Designing a nanobody against Cas2 from Chloroflexota

The target is the CRISPR-associated endoribonuclease Cas2 from Chloroflexota. The site is a largely helical surface, edged by a short strand and rich in lysine and arginine. None of these binders has been made or assayed, so every structure and binding effect is a prediction.

Target sequence: MVAGQFVVVAYDVPDDRRRERLHKALLNYGTPVQYSLFECLADEEELKRMKKQVQRIIKPRLDHVRYYYLCKACVKRIESTLGPEVAHEVEVLVV

Starting nanobody: QVQLQESGGGLVQPGGSLRLSCAASGLTSDYQTMSWYRQAPGKERELVATTGFRGGSPQYADSVKGRFTISRDNAKNTVSLQMNSLKPEDTAVYYCNLFNVDDDDFEDYWGQGTQVTVSS

Here is the predicted structure of the unmutated complex.
Amino acid sequence: MVAGQFVVVAYDVPDDRRRERLHKALLNYGTPVQYSLFECLADEEELKRMKKQVQRIIKPRLDHVRYYYLCKACVKRIESTLGPEVAHEVEVLVV
Amino acid sequence: QVQLQESGGGLVQPGGSLRLSCAASGLTSDYQTMSWYRQAPGKERELVATTGFRGGSPQYADSVKGRFTISRDNAKNTVSLQMNSLKPEDTAVYYCNLFNVDDDDFEDYWGQGTQVTVSS
């Protein structure tokens, strides 16, 4: 059973080291669909954890992160020129 | 403390295959990203492949896409790198990396490296 909220995470992090660390952290919550853009599926507790980790990595004066929360109807309407690849909780195992 | 042990390196001919493995011990949480890096002589270390614990799609350097496959066994805390169609330019020391994103342990950990040599 999959429970979660679909969240698009977009970031602008100029520093290479911080950007690499941010990318690595977000891989635990979603799929990078373009440079500096993740599509995440996470329940409320996971989202709180994700945001906390993001905050520890970025420097607020230099870095920019946006969270777009999408409802289920909006997720169904996502389109891509390469075909929609929407993040799913298919083979993810939380331990 | 977190420790990483790589294995599976060796000498192989061009076009051959190798499978690298990295076992992690000392983990205190499930929130970590595991990656393979490589460093050829005289060059900077580069990211080869990376994968997260949950929901993560594997990501690859352009130079290895379609030839290398990263996989992760969370029950064994092991990450593997299947390397096919090997080329001489893949010759390098391959390092396992674990980026721990736990509140109490927010650090990168590195293995000792395993040598991969692709030569005829």
């Amino acid at each position: 059973m999959v429970a979660g909220q679909f969240v698009v995470v977009a970031y602008d992090v100029p520093d290479d080291r911080r950007r690499e660390r941010l990318h690595k952290a977000l891989l635990n919550y979603g799929t990078p669909v373009q440079y500096s853009l993740f599509e995440c599926l996470a329940d409320e507790e996971e989202l709180k954890r994700m945001k906390k980790q993001v905050q520890r990595i970025i420097k607020p004066r230099l870095d920019h992160v946006r969270y777009y929360y999408l409802c289920k109807a909006c997720v169904k309407r996502i389109e891509s020129t390469l075909g929609p690849e929407v993040a799913h909780e298919v083979e993810v195992l939380v331990v | 403390q977190v420790q990483l042990q790589e294995s599976g390196g060796g000498l192989v001919q061009p076009g051959g295959s190798l499978r690298l493995s990295c076992a992690a011990s000392g983990l205190t949480s499930d929130y970590q990203t595991m990656s393979w890096y490589r460093q050829a002589p005289g060059k900077e270390r580069e990211l080869v492949a990376t994968t997260g614990f949950r929901g993560g799609s594997p990501q690859y350097a352009d130079s290895v896409k379609g030839r290398f496959t990263i996989s992760r066994d969370n029950a064994k805390n092991t990450v593997s790198l299947q390397m096919n169609s090997l080329k001489p330019e893949d010759t390098a020391v391959y390092y396992c990396n674990l980026f721990n994103v736990d509140d109490d342990d927010f650090e990168d950990y590195w293995g000792q490296g395993t040598q991969v040599t692709v030569s005829s």

Numbering is sequential along each chain, with no antibody scheme. Mutations are always in the binder, and each mutant is compared with the baseline, the best design so far.

The first mutant combines T to L at position 33 in CDR1 with F to I at 53, R to S at 54 and S to A at 57 in CDR2. In the binder, T33 hydrogen-bonds to target N28 and the K24 backbone, the F53 backbone bonds to target N28, R54 forms a salt bridge with target E46, and S57 bonds to target T31. Predicted affinity falls. No reliable pose emerges, though removing so many polar groups is a plausible cause.

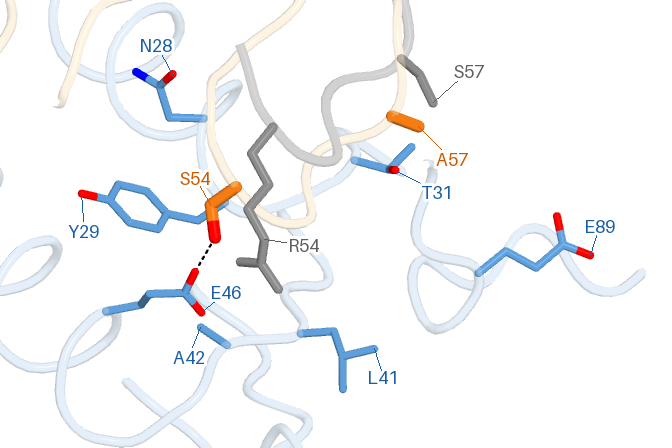
R to S at 54 and S to A at 57 near target N28, T31 and E46, with old side chains gray, new ones orange and target residues blue. Only one of the repeated predictions is pictured each time, with dashes for its possible hydrogen bonds; the discussion ignores those that don't recur across predictions.

The next mutant has T to G at position 33, where the threonine also rests against target K24, and D to E at 102, a CDR3 residue that grazes target R56. It ranks much lower and cannot be placed with confidence. Glycine offers neither a hydroxyl nor a methyl group, which may explain the loss, although the mutations are not separated.

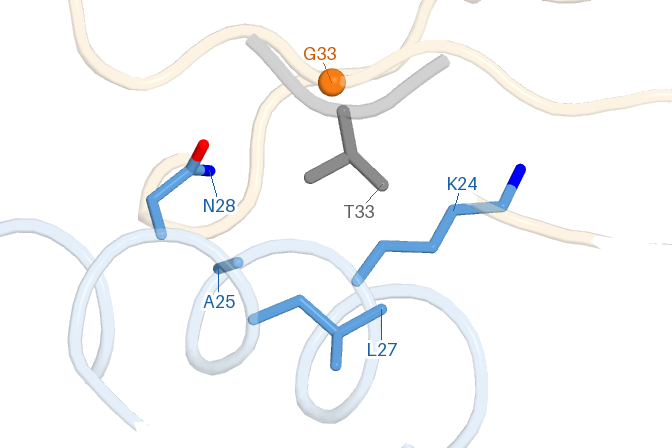
T to G at 33, overlaid on the baseline pose, with target K24, A25, L27 and N28.

T to D at position 33, on its own, puts an acid where threonine meets target K24 and N28. This is predicted to impair binding, and the pose is uncertain. A nearby lysine is evidently not enough to favor a carboxylate, perhaps because it cannot donate a hydrogen bond to a backbone carbonyl as threonine can.

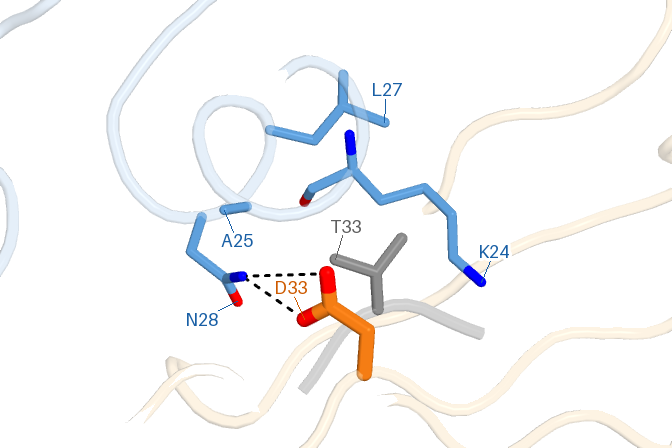
T to D at 33 beside target K24, A25, L27 and N28.

Another mutant carries D to E at position 30, S to G at 35, R to E at 54 and F to A at 106. Binder D30 has no lasting contact, S35 brushes target K24, R54 pairs with target E46, and F106 lies on target Q53, R56 and I57. The set is expected to reduce affinity sharply. With no dependable pose, the suspects are an acid facing target E46 and lost nonpolar bulk in CDR3.

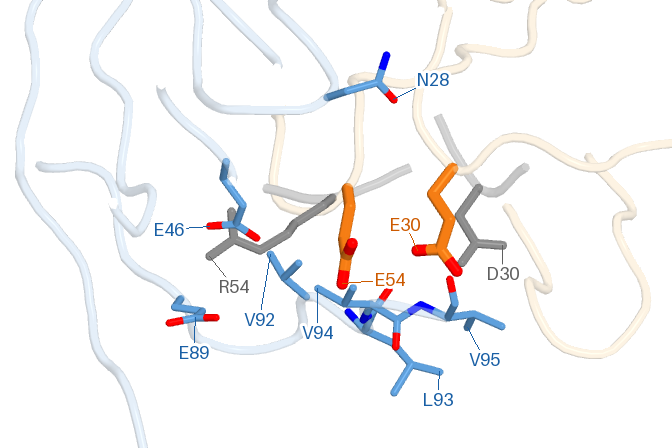
R to E at 54 and D to E at 30, overlaid on the baseline pose, with target N28, E46 and V92 through V95.

Y to W at position 31 enlarges a CDR1 ring that lies against target Y29 and R49 and hydrogen-bonds to the latter. The mutation is predicted to be tolerated, with no real gain, so the baseline stays. Tryptophan loses the hydrogen bond but adds contact with target N28, suggesting that the ring matters more than its hydroxyl.

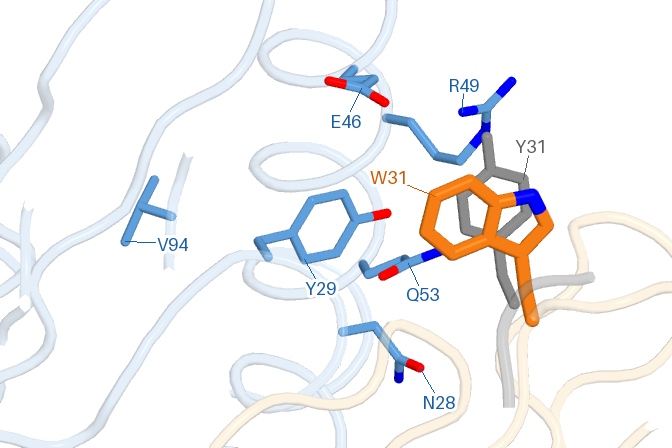
Y to W at 31 among target N28, Y29, E46 and R49.

D to M at position 30 is paired with T to W at 33, replacing an aspartate with no steady partner and the threonine held by target K24 and N28. Predicted affinity falls steeply, and no convincing pose is found. An indole is probably too large for the threonine's place.

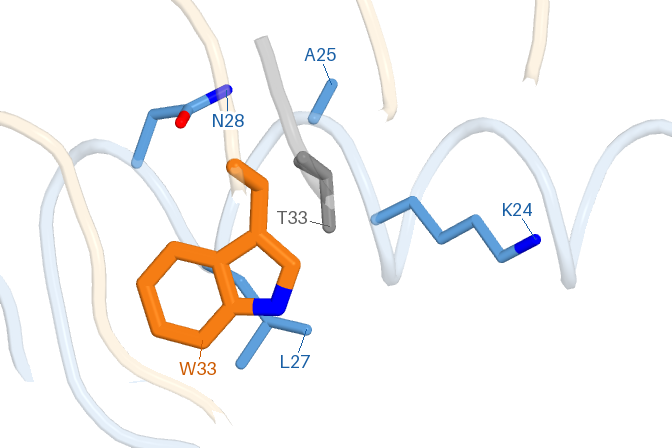
T to W at 33 with target K24, A25, L27 and N28.

Next come Y to F at position 31, G to S at 52, F to M at 53 and F to Y at 106. Binder Y31 sits on target Y29 and R49, G52 skims target L27 and N28, F53 bonds through its backbone to target N28, and F106 covers target Q53, R56 and I57. Predicted affinity is about unchanged, and the baseline stays. The new S52 nestles against target L27 and N28 and hydrogen-bonds to N28, while F31 keeps its packing. However, binder M53 loses contact, Y106 retains only target I57, and S57 loses its bond to target T31. Gains and losses may cancel.

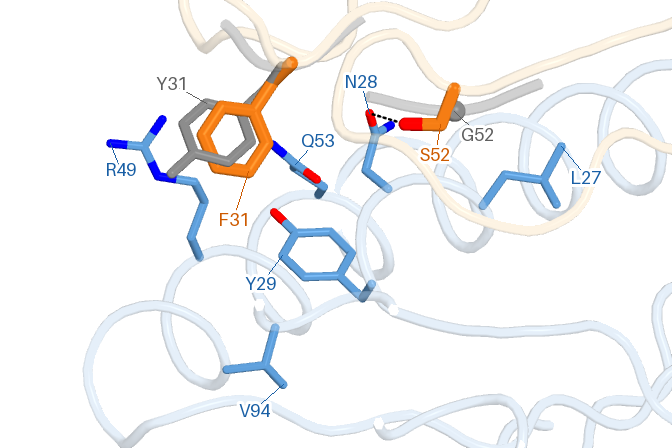
Y to F at 31 and G to S at 52 near target L27, N28, Y29 and R49.

S to D at position 35 and G to E at 56 add acids where the serine only brushes target K24 and the glycine has no regular partner. This mutant ranks lower, without a trustworthy pose. Partly burying a charge could cost more than the basic surface repays.

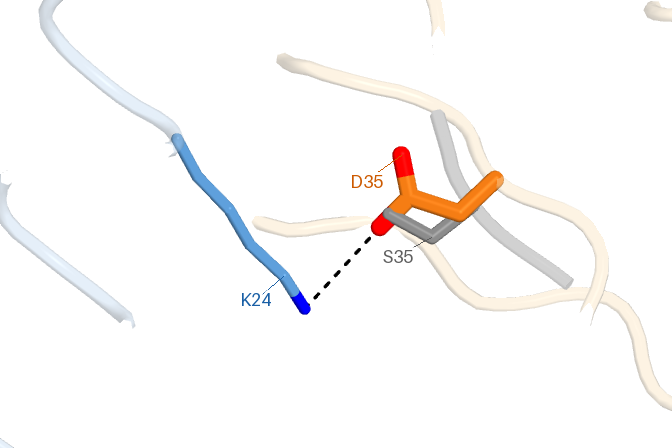
S to D at 35 beside target K24.

In CDR3, D to G at position 105 accompanies F to L at 106. The aspartate has no steady contact, and the phenylalanine lies across target Q53, R56 and I57. The pair is predicted to improve binding and becomes the baseline. Binder L106 keeps target R56 and I57, and V101 now packs against them too, while leaving target A25. A smaller side chain beside a flexible glycine may let the loop settle better, but neither mutation can be credited alone.

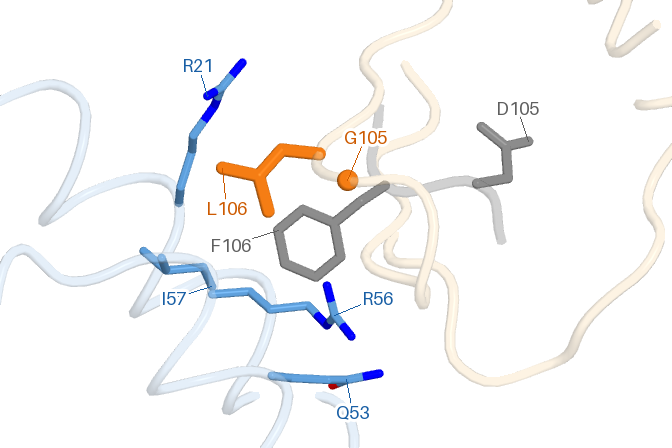
F to L at 106 and D to G at 105 near target R21, Q53, R56 and I57.

On this baseline, G to Y at position 56 joins F to Y at 99. The glycine has no consistent partner, while the CDR3 phenylalanine rests on target R21 and K24. Predicted affinity falls. Binder Y56 reaches target H88, E89 and V90, and Y99 adds target A25, but framework Y37 loses its bond to target E20, T50 leaves target L27, and D103 loses a salt bridge to target R56. The new contacts seem to come at the expense of established ones.

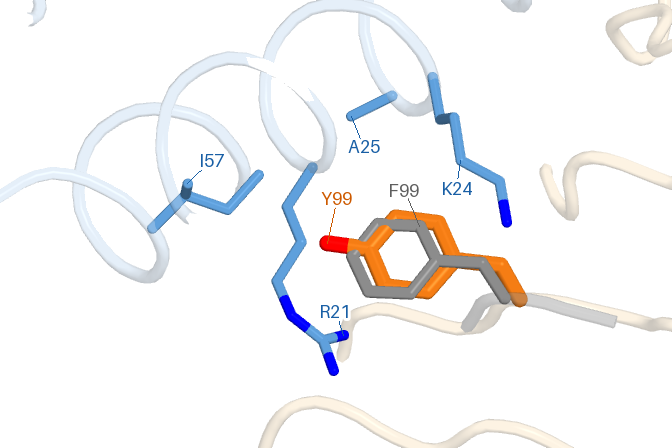
F to Y at 99 with target R21, K24, A25 and I57.

F to E at position 99 and V to L at 101 alter the ring on target R21 and K24 and the valine on target Q53, R56 and I57. Together they are predicted to be severely damaging, and the pose is unresolved. Those basic residues may need a nonpolar partner for their long hydrocarbon stems at this spot, and leucine may fit poorly.

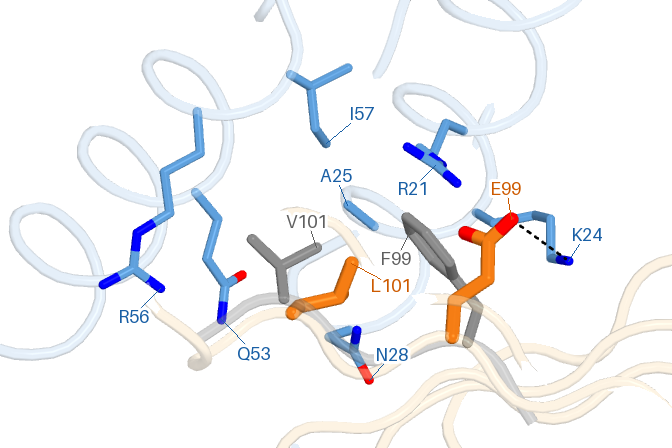
V to L at 101 and F to E at 99 among target R21, K24, Q53, R56 and I57.

The following mutant has T to R at position 33, T to L at 50, F to Y at 99 and D to Q at 108. Binder T33 engages target K24 and N28, T50 touches target L27, F99 covers target R21 and K24, and D108 pairs with target R21. It ranks far lower, with no credible pose. Adding a positive charge and removing a negative one probably suits this basic site badly.

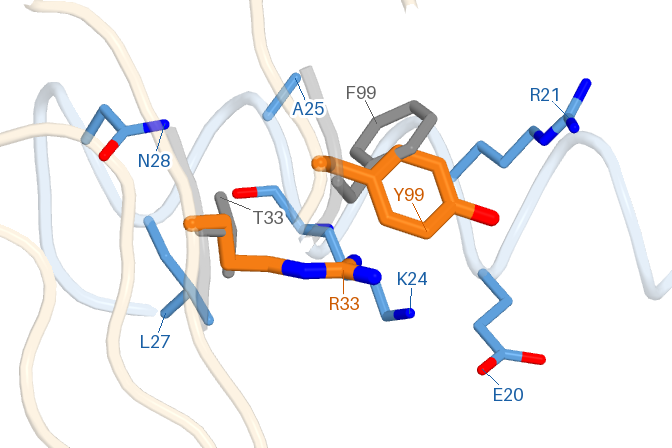
T to R at 33 and F to Y at 99, overlaid on the baseline pose, with target R21, K24 and N28.

Q to N at position 32 shortens a CDR1 side chain that only just reaches target N28. This is expected to enhance affinity and is carried forward. The asparagine makes equally faint contact, while binder S57 gains packing on target T31 and Y31 loses a backbone bond to target N28. These contacts do not explain the gain.

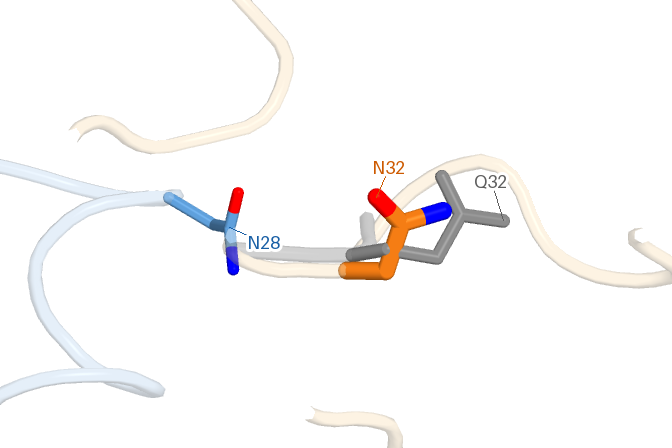
Q to N at 32 beside target N28.

Y to W at position 31 now comes with N to Q at 32, T to S at 33 and L to F at 106. Binder Y31 lies on target N28, Y29 and R49 and here bonds to E46. Binder N32 grazes target N28, T33 bonds to target K24 and N28, and L106 meets target R21, R56 and I57. Predicted affinity falls substantially. Binder S33 still touches target K24 but loses the hydrogen bonds, so threonine's methyl may help orient the hydroxyl. The mutations at 32 and 106 also reverse parts of earlier gains and may share the blame.

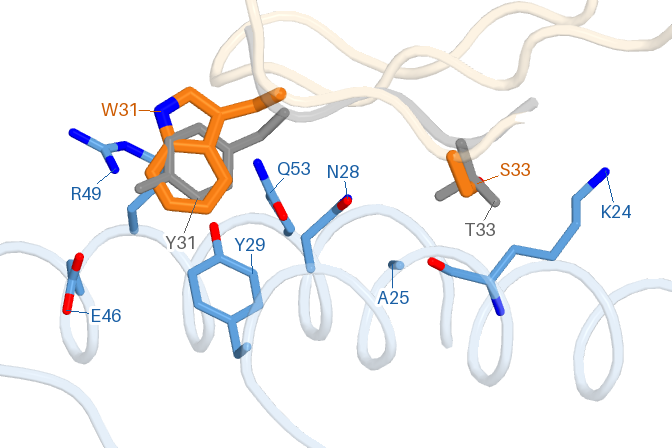
Y to W at 31 and T to S at 33 near target K24, N28, Y29 and R49.

Within CDR3, the next set is F to A at position 99, V to I at 101, D to Q at 102 and L to P at 106. Binder F99, V101 and L106 together cover target R21, K24, Q53, R56 and I57, and the D102 backbone bonds to target R56. Binding is predicted to be greatly impaired. Binder A99 keeps only target K24, I101 hardly reaches the surface, Q102 and P106 disengage, and salt bridges to target K52 and R21 disappear. The loop appears to lose its fit.

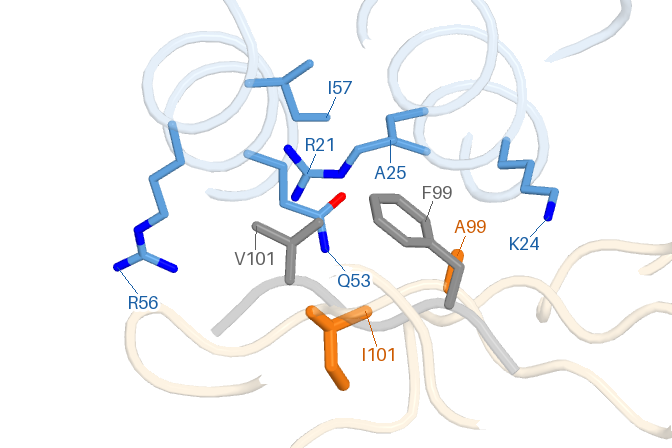
V to I at 101 and F to A at 99 with target R21, K24, Q53, R56 and I57.

S to T at position 35 is combined with G to S at 52, F to L at 53 and S to N at 57. Binder S35 and G52 lightly touch target K24 and L27/N28 respectively, the F53 backbone bonds to target N28, and S57 bonds to target T31. The combination is predicted to be advantageous and becomes the baseline. Binder T35 packs against target K24, S52 again bonds to target N28, and N57 bridges target T31 and the G30 backbone, although L53 loses contact. Slightly larger neutral side chains probably fill gaps, but the earlier mutant containing S52 made no gain, so the credit stays with the group.

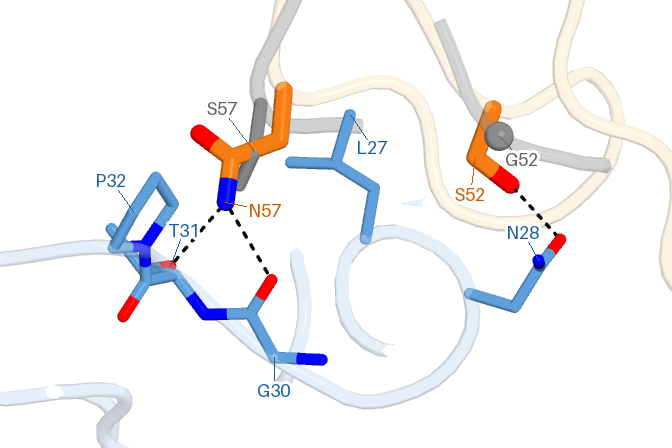
S to N at 57 and G to S at 52 along target L27, N28, G30, T31 and P32.

T to R at position 35 and F to Q at 99 replace residues that both pack against target K24, with the ring also reaching target R21 and I57. The mutant ranks much lower and has no well-defined pose. Arginine would likely crowd and repel the lysine, while glutamine gives up nonpolar cover.

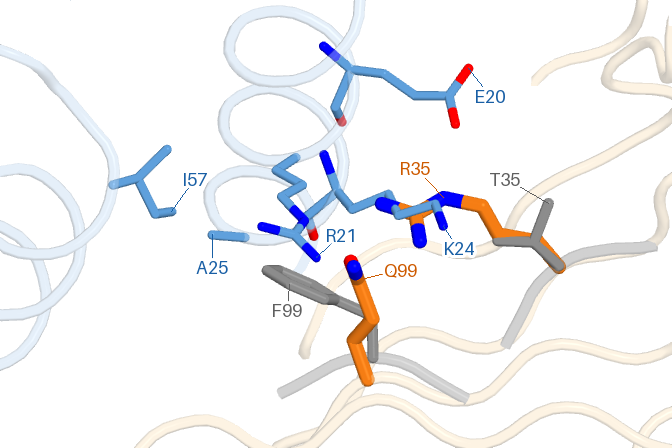
F to Q at 99 and T to R at 35, overlaid on the baseline pose, with target E20, R21, K24 and I57.

Another set has Y to A at position 31, G to S at 55, F to Y at 99 and L to F at 106. Binder Y31 lies on target N28, Y29 and R49, G55 skims target L27, F99 covers target R21, K24 and I57, and L106 meets target R21 and R56. A large fall in affinity is predicted. Binder S55 gains bonds to the target backbone at L27 and N28, but A31 makes only glancing contact, V101 slips off target R56 and I57, and R54 comes close to the like-charged target R49. The lost packing probably outweighs the new bonds.

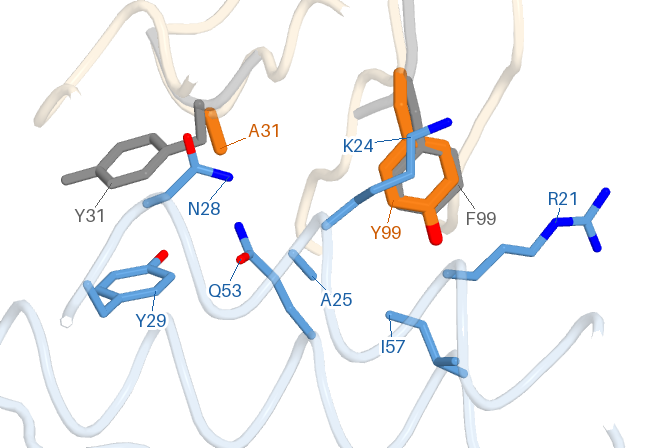
F to Y at 99 and Y to A at 31 near target R21, K24, N28, Y29 and I57.

R to K at position 54 comes with D to N at 102, L to A at 106 and D to I at 108. Binder R54 bonds to the target N28 backbone and pairs with target E46, D102 grazes target R56, L106 rests on target R21 and R56, and D108 pairs with target R21. These mutations are expected to reduce affinity markedly, and no pose is reliable. Lysine keeps the charge but lacks arginine's broad hydrogen-bonding group, and CDR3 gives up both acidity and bulk, so several causes are plausible.

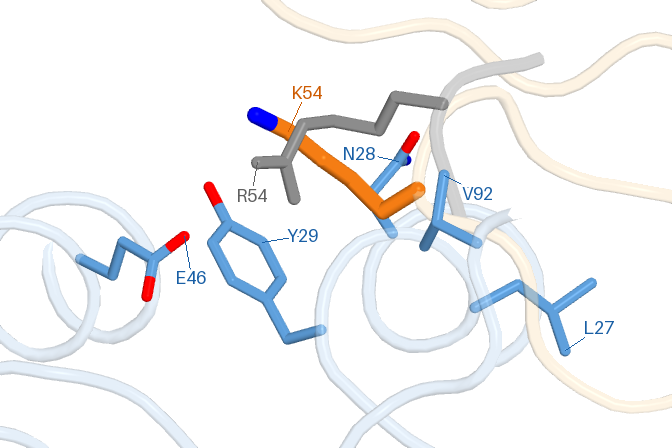
R to K at 54, overlaid on the baseline pose, with target L27, N28, Y29 and E46.

The best design carries Q to N at position 32, S to T at 35, G to S at 52, F to L at 53, S to N at 57, D to G at 105 and F to L at 106. It ranks far higher than the start, with moderate confidence in its predicted interface.

Final nanobody: QVQLQESGGGLVQPGGSLRLSCAASGLTSDYNTMTWYRQAPGKERELVATTSLRGGNPQYADSVKGRFTISRDNAKNTVSLQMNSLKPEDTAVYYCNLFNVDDDGLEDYWGQGTQVTVSS

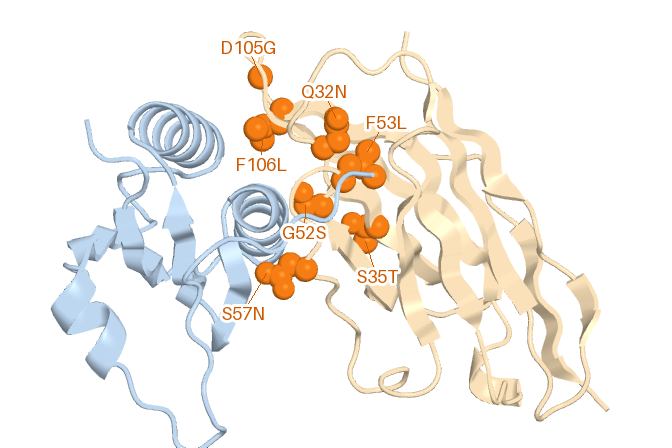
The final complex, with the target pale blue, the binder pale orange and side chains that differ from the start as orange spheres.

Around target K24, N28 and the neighboring strand, the predictions favor neutral, hydrogen-bonding side chains: binder T33, T35, S52 and N57, supported by Y37 and N97. Every mutant that replaces T33 ranks lower, though only aspartate is tried alone. Binder position 31 appears to need an aromatic ring against target Y29 and R49, with some freedom in which ring. Position 32 does better with asparagine than glutamine, for reasons that remain unclear.

Along target R21, Q53, R56 and I57, the predictions favor nonpolar packing from binder F99, V101 and L106, with glycine at 105. The best design also keeps its salt bridges, from binder R54 to target E46, D103 to target K52 and D108 to target R21. Much of this evidence comes from combined mutations, but it argues against adding charge at 33, 35 or 99, trimming 31, 99 or 106 to alanine, and assuming that a basic target will welcome an acid anywhere.